Client: The target is a DUF2288 domain-containing protein from Gammaproteobacteria.

Target sequence: MSQQAPDPKDPQLLRQKLALETARIGWRELEAHHARGVVVQVADQLDLVEVAMQLISDNKPQFEAWLASGEIGPVADADAHTWHHESAAVWALVVAPWVLVQQRGENEAAGKPASARLQ

Starting minibinder: SAEEEIRRQFRANARILYEEFLENMREAKSPEERERIVERYERRLDIAEVFYRFQLERARRQQ

Modelled complex:
Amino acid sequence: MSQQAPDPKDPQLLRQKLALETARIGWRELEAHHARGVVVQVADQLDLVEVAMQLISDNKPQFEAWLASGEIGPVADADAHTWHHESAAVWALVVAPWVLVQQRGENEAAGKPASARLQ
Amino acid sequence: SAEEEIRRQFRANARILYEEFLENMREAKSPEERERIVERYERRLDIAEVFYRFQLERARRQQ
Repeated sequence: MSQQAPDPKDPQLLRQKLALETARIGWRELEAHHARGVVVQVADQLDLVEVAMQLISDNKPQFEAWLASGEIGPVADADAHTWHHESAAVWALVVAPWVLVQQRGENEAAGKPASARLQ
Repeated sequence: SAEEEIRRQFRANARILYEEFLENMREAKSPEERERIVERYERRLDIAEVFYRFQLERARRQQ
């Protein structure tokens, strides 16, 4: 006898998983994703993991609201240009097909660098 | 052109969503589960279309 299929994962556990999967990535490593149009920039005041949770939940109204307010959107050409030339890094979190990126995160490192790479 | 590239990007993203949909449908075990999979695919495609339209409108305003 088999038990029932497990329920969808606890949202708290999903949040923890997403937080662990968030990584500091050099922008140049994401330029191919940017060229494919799947990079979504997330404003510094938003919680990157919360945005990912809403995308996983298929929350279209929230996604539309964030786009309308400018709190999320494609990476601006000027920012992509600057990040390329400065070899900048961003916080990145993948929610296929999307790659969410956010600049902030790193300045909160009370003296400790976050050195996560795609390696 | 910018618009052609944005359209190509949307088609690539929609293909990823469609392949995920087909995979989920192959694993579905009941008519109810199939219905949920269809509804989720439609919602995810809707979000991709929202982002696509946003990019198109931005590109057109820069012309």

Consultant: All structures and outcomes here are computed predictions, not measurements, and real binding may differ.

Client: How would you characterise the impact on the bound state of changing the binder's I to V at position 16 and D to R at 46?

Consultant: It is predicted to be strongly destabilised. Position 16, on helix 1, grazes target P97 either way. On helix 2, D46 rests against target K60, which arginine hardly reaches. Like charges may repel, though neither substitution is tested alone.

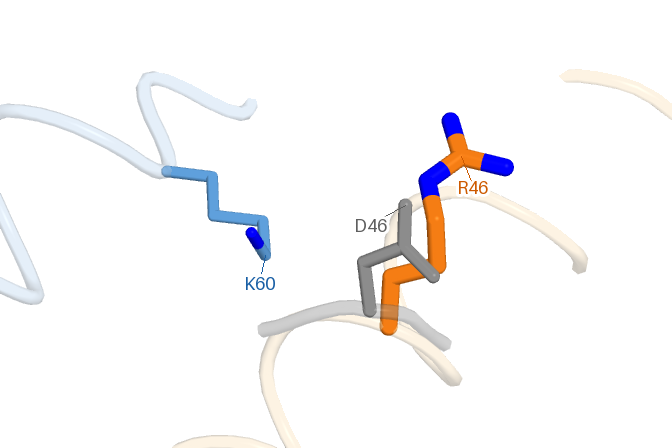
D to R at position 46 near target K60, with the old side chain gray, the new orange and target residues blue. Here and below, any dashes link polar atoms that lie close in one sampled model; a bond that most other predictions lack is treated as absent in the text.

Client: Do Q to N at position 9, I to Q at 16, R to L at 44 and F to G at 54 improve complementarity?

Consultant: No, predicted binding worsens greatly, and no reliable pose emerges. The candidate replaces Q9 and R44, which hydrogen-bond to the target backbone at A35 and A96 respectively, and strips the ring covering target L67 and P74. Any of these could matter.

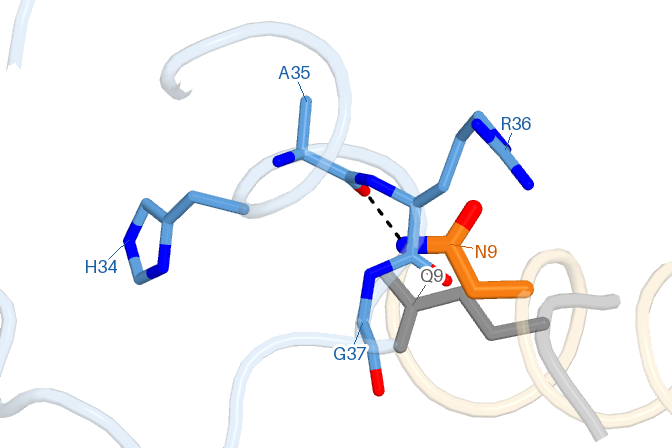
Q to N at position 9, with target H34, A35, R36 and G37.

Client: Briefly: Q to W at position 55 and binding?

Consultant: Impairs it, in the model. Tryptophan keeps glutamine's contact with target P74, adds G37, V40 and G73, and hydrogen-bonds to G37's backbone. But binder I47 and V50 lose target F63, and binder F51 loses G73, suggesting that the larger ring unsettles its neighbours.

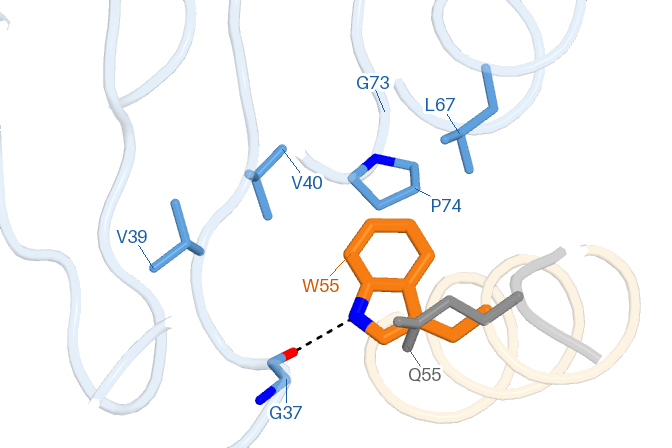
Q to W at position 55, with target G37, V40, G73 and P74.

Client: How do R to K at position 40 and R to Q at 58 affect the bound state?

Consultant: It is predicted to be stabilised, making this the current lead. Lysine keeps the salt bridge to target D58, packs against it and adds a hydrogen bond to the I56 backbone. Binder position 58 largely withdraws from target P74. Either substitution could be responsible.

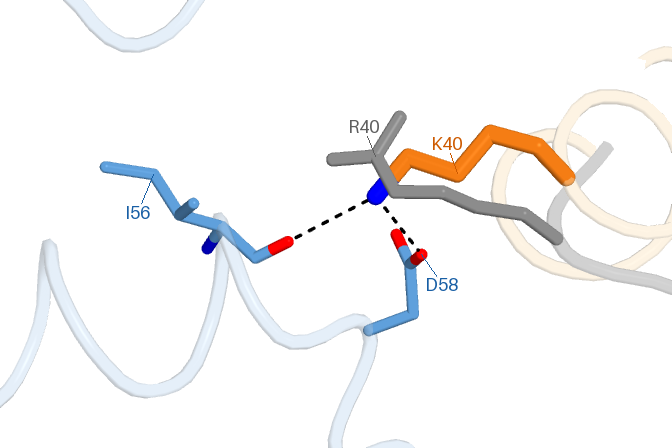
R to K at position 40, with target I56 and D58.

Client: Do I to M at position 16 and F to R at 51 improve the fit?

Consultant: No, expected binding is far weaker, with no dependable pose. I16 has no steady contact in the current lead, but F51 sits among target V40, F63, L67, G73, P74 and W98. Burying a charge in that nonpolar patch is probably costly.

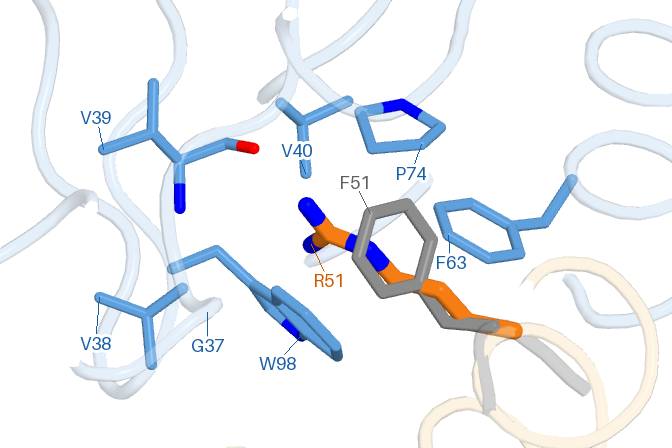
F to R at position 51, overlaid on the earlier pose, with target V40, F63, P74 and W98.

Client: In short: A to D at position 48 with F to N at 51?

Consultant: They severely impair predicted binding and leave the placement uncertain. Both original residues touch target W98. A carboxylate and a small amide seem poor replacements for that hydrophobic surface.

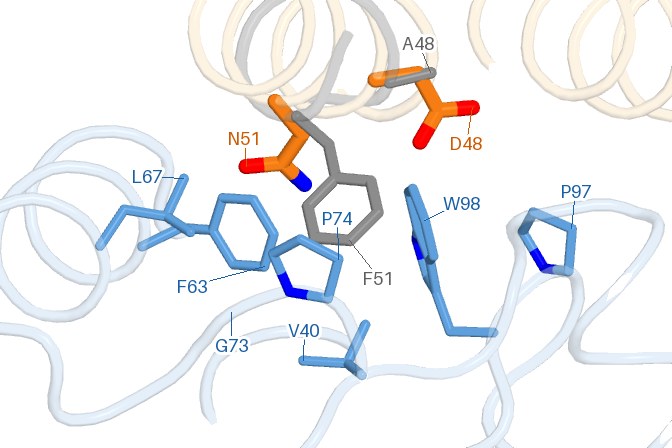
F to N at position 51 and A to D at 48, overlaid on the earlier pose, with target F63, L67 and W98.

Client: What happens to the bound state with K to L at position 40, R to M at 43, I to V at 47 and V to I at 50?

Consultant: It is greatly destabilised in the prediction, which cannot place the binder confidently. Both salt-bridge partners of target D58 become neutral, and two side chains against target K60 and F63 change size. Losing the charges is one plausible cause.

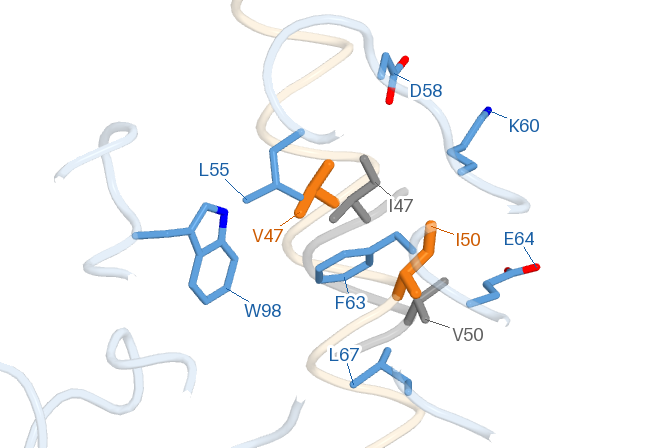
I to V at position 47 and V to I at 50, with target D58, K60 and F63.

Client: Does I to V at position 47 with V to L at 50 improve complementarity?

Consultant: No, modelled binding worsens sharply. Leucine adds target L67 to its contacts, but the shorter valine loses target L55, D58 and K60, keeping only F63. That lost reach may outweigh the gain.

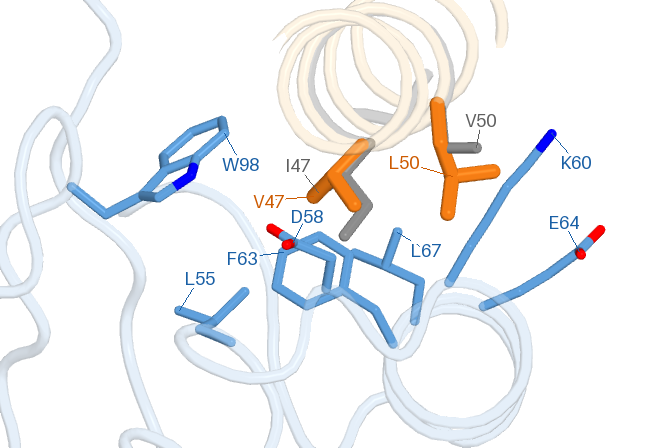
I to V at position 47 and V to L at 50, with target L55, K60, F63 and L67.

Client: Briefly: E to M at position 5, L to F at 17, D to T at 46 and F to Y at 51?

Consultant: They greatly impair expected binding. Position 5 loses a faint contact with target A35, while 17 and 46 keep target P97 and K60. Tyrosine retains the ring's packing and hydrogen-bonds to target V39's backbone. Binder N13 also gains a bond, but I47 loses target D58 and Q55 loses target P74. These mixed changes don't explain so large a drop.

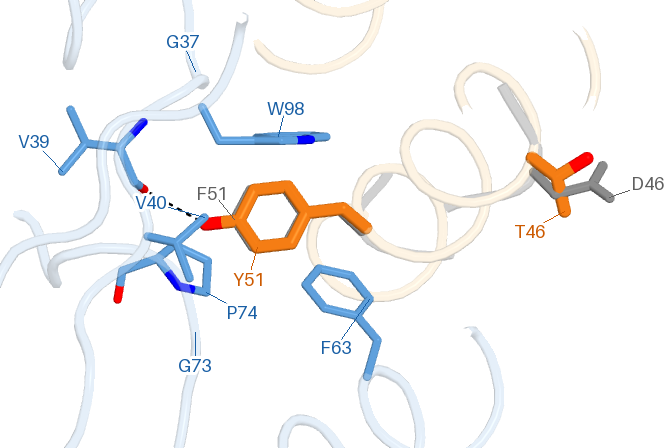
F to Y at position 51 and D to T at 46, with target V39, F63 and W98.

Client: How would you characterise the impact of A to M at position 48?

Consultant: The modelled bound state is stabilised, and this becomes the current lead. Like alanine, methionine touches target W98, but its long, flexible side chain may cover the ring better. Elsewhere, binder N13 gains a hydrogen bond to target R36's backbone, while binder L17 leaves P97.

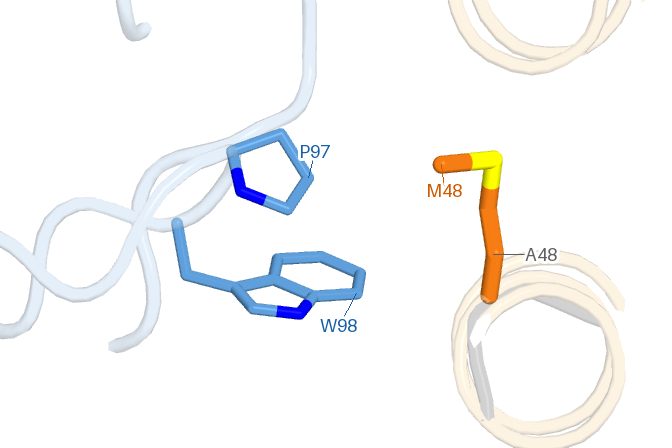
A to M at position 48, with target P97 and W98.

Client: Do I to D at position 16, E to D at 33, V to L at 50 and Q to W at 55 improve complementarity?

Consultant: Yes, predicted binding improves, and all four join the current lead. D16 forms a salt bridge with target R36, while position 33 still lacks a steady contact. L50 reaches target L67, and W55 bonds to target G37's backbone while covering V40, G73 and P74. Binder Y52 gains bonds to the target backbone at R36 and G37, although binder I47 and F51 shed some packing. Tryptophan alone hurts the starting design, so its value may depend on its neighbours.

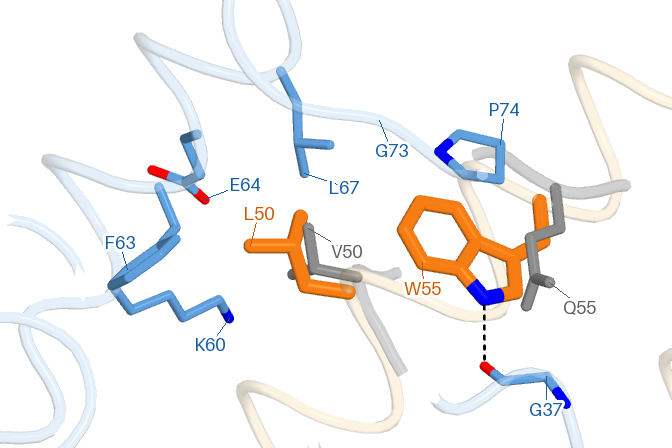
V to L at position 50 and Q to W at 55, with target G37, F63, L67 and P74.

Client: Briefly: L to N at position 50 and binding?

Consultant: Impairs it badly, by prediction. Leucine lies against target K60, F63, E64 and L67, whereas polar asparagine only skims the last three, suggesting this spot needs nonpolar bulk. Binder K40 also loses its hold on target I56 and D58.

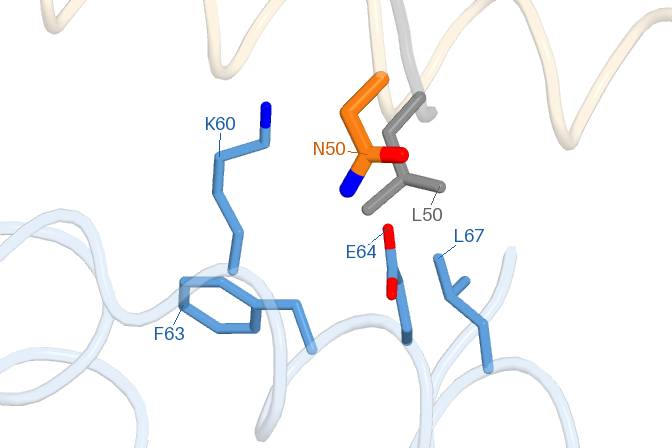
L to N at position 50, with target K60, F63, E64 and L67.

Client: How does the bound state respond to A to V at position 12, D to F at 16, I to M at 47 and M to K at 48?

Consultant: It is expected to be heavily destabilised. V12, F16 and M47 all add packing, but the salt bridge to target R36 disappears, as do the bonds from binder N13 and Y52 to the target backbone. Lysine scarcely meets target W98. Extra packing apparently cannot replace those interactions.

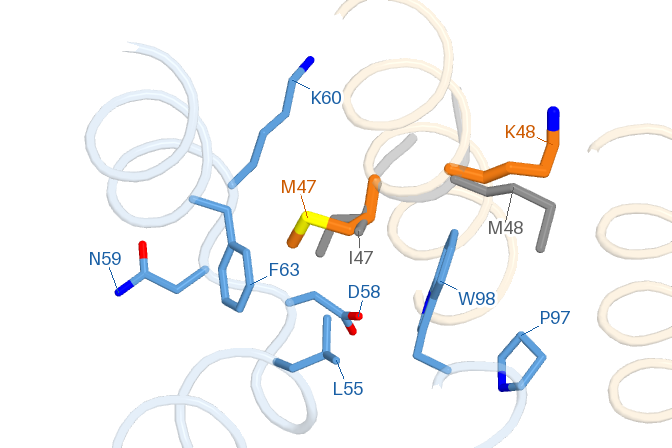
I to M at position 47 and M to K at 48, with target L55, F63 and W98.

Client: Is the fit better with E to N at position 27, R to Q at 36, K to S at 40 and R to K at 44?

Consultant: No, computed binding worsens. Binder positions 27 and 36 make no lasting target contact either way. Serine loses target I56 and D58, while lysine at 44 loses the bond to target A96's backbone, perhaps because it lacks arginine's reach.

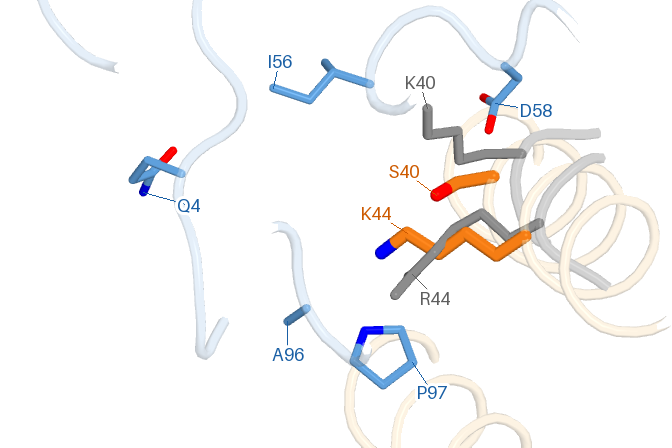
K to S at position 40 and R to K at 44, with target I56, D58 and A96.

Client: In short: N to H at position 24, K to Q at 29, K to R at 40 and D to A at 46?

Consultant: Essentially no predicted effect, so the current lead stays. Positions 24 and 29 don't engage the target, and 46 only brushes target K60. Arginine loses lysine's contacts with target I56 and D58, suggesting they are dispensable in this candidate.

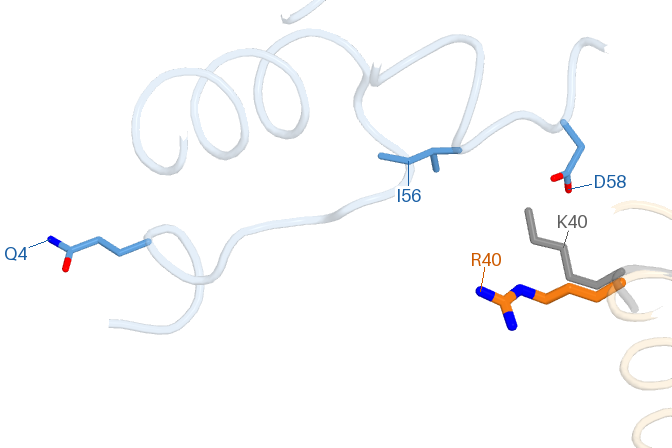
K to R at position 40, with target Q4, I56 and D58.

Client: What do F to W at position 51 and Y to N at 52 do to the bound state?

Consultant: They are predicted to destabilise it. Asparagine gives up tyrosine's bonds to target R36 and G37 and its contact with W98. Binder W51 bonds to target G37's backbone while W55 loses that bond, so the tryptophans may compete.

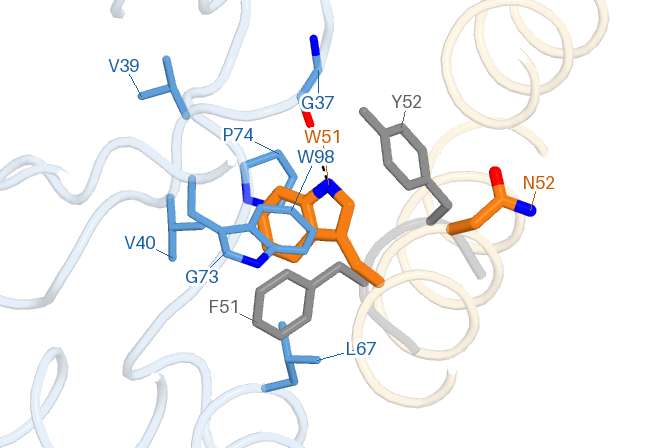
F to W at position 51 and Y to N at 52, with target G37, V40 and W98.

Client: Do N to W at position 13 and R to V at 44 improve complementarity?

Consultant: No, predicted binding is far worse, without a trustworthy pose. N13 hydrogen-bonds to both backbone and side chain of target R36, and binder R44 to target A96's backbone. Bulky tryptophan probably cannot mimic asparagine, and valine's side chain cannot hydrogen-bond.

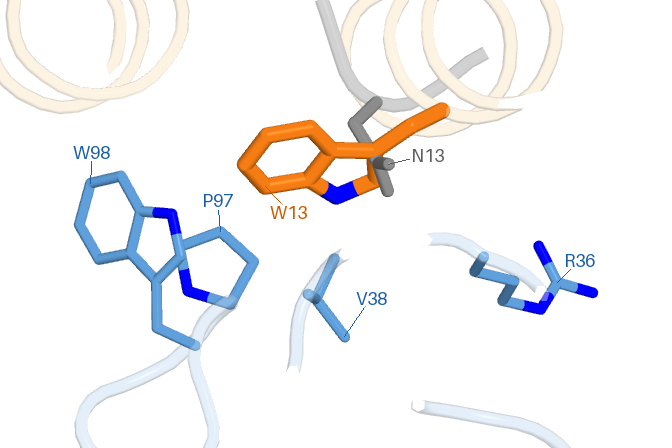
N to W at position 13, with target R36, V38, P97 and W98.

Client: Which design comes out best overall?

Consultant: The current lead, with a confidently modelled interface and far better predicted binding than the start. It carries D16, D33, K40, M48, L50, W55 and Q58.

Its sequence is: SAEEEIRRQFRANARDLYEEFLENMREAKSPEDRERIVEKYERRLDIMELFYRFWLEQARRQQ

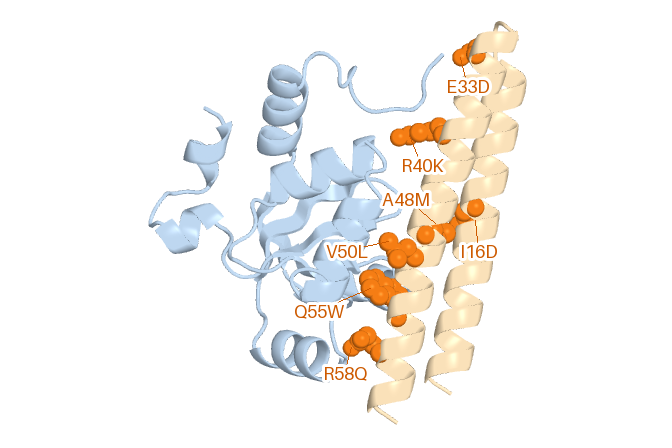
The final complex, with the target pale blue, the binder pale orange and side chains that differ from the start as orange spheres.

Client: What does this target want from a binder?

Consultant: The predictions favor a hydrophobic face on helix 2: isoleucine at 47 reaching target L55, methionine at 48 on W98, leucine at 50 and phenylalanine at 51 against F63 and L67, and aromatic rings at 54 and 55 over P74. Only the methionine's benefit is isolated, and tryptophan at 55 succeeds only alongside other substitutions.

Around that face, they favor polar partners. Binder Q9, N13, D16 and Y52 engage target A35 to G37, binder R44 reaches the A96 backbone, and positive side chains at 43 and, less critically, 40 pair with target D58. They argue against charged or small polar residues at 48, 50 and 51, shortening 47, and trading these hydrogen bonds for bulk, though most of that evidence comes from combined substitutions.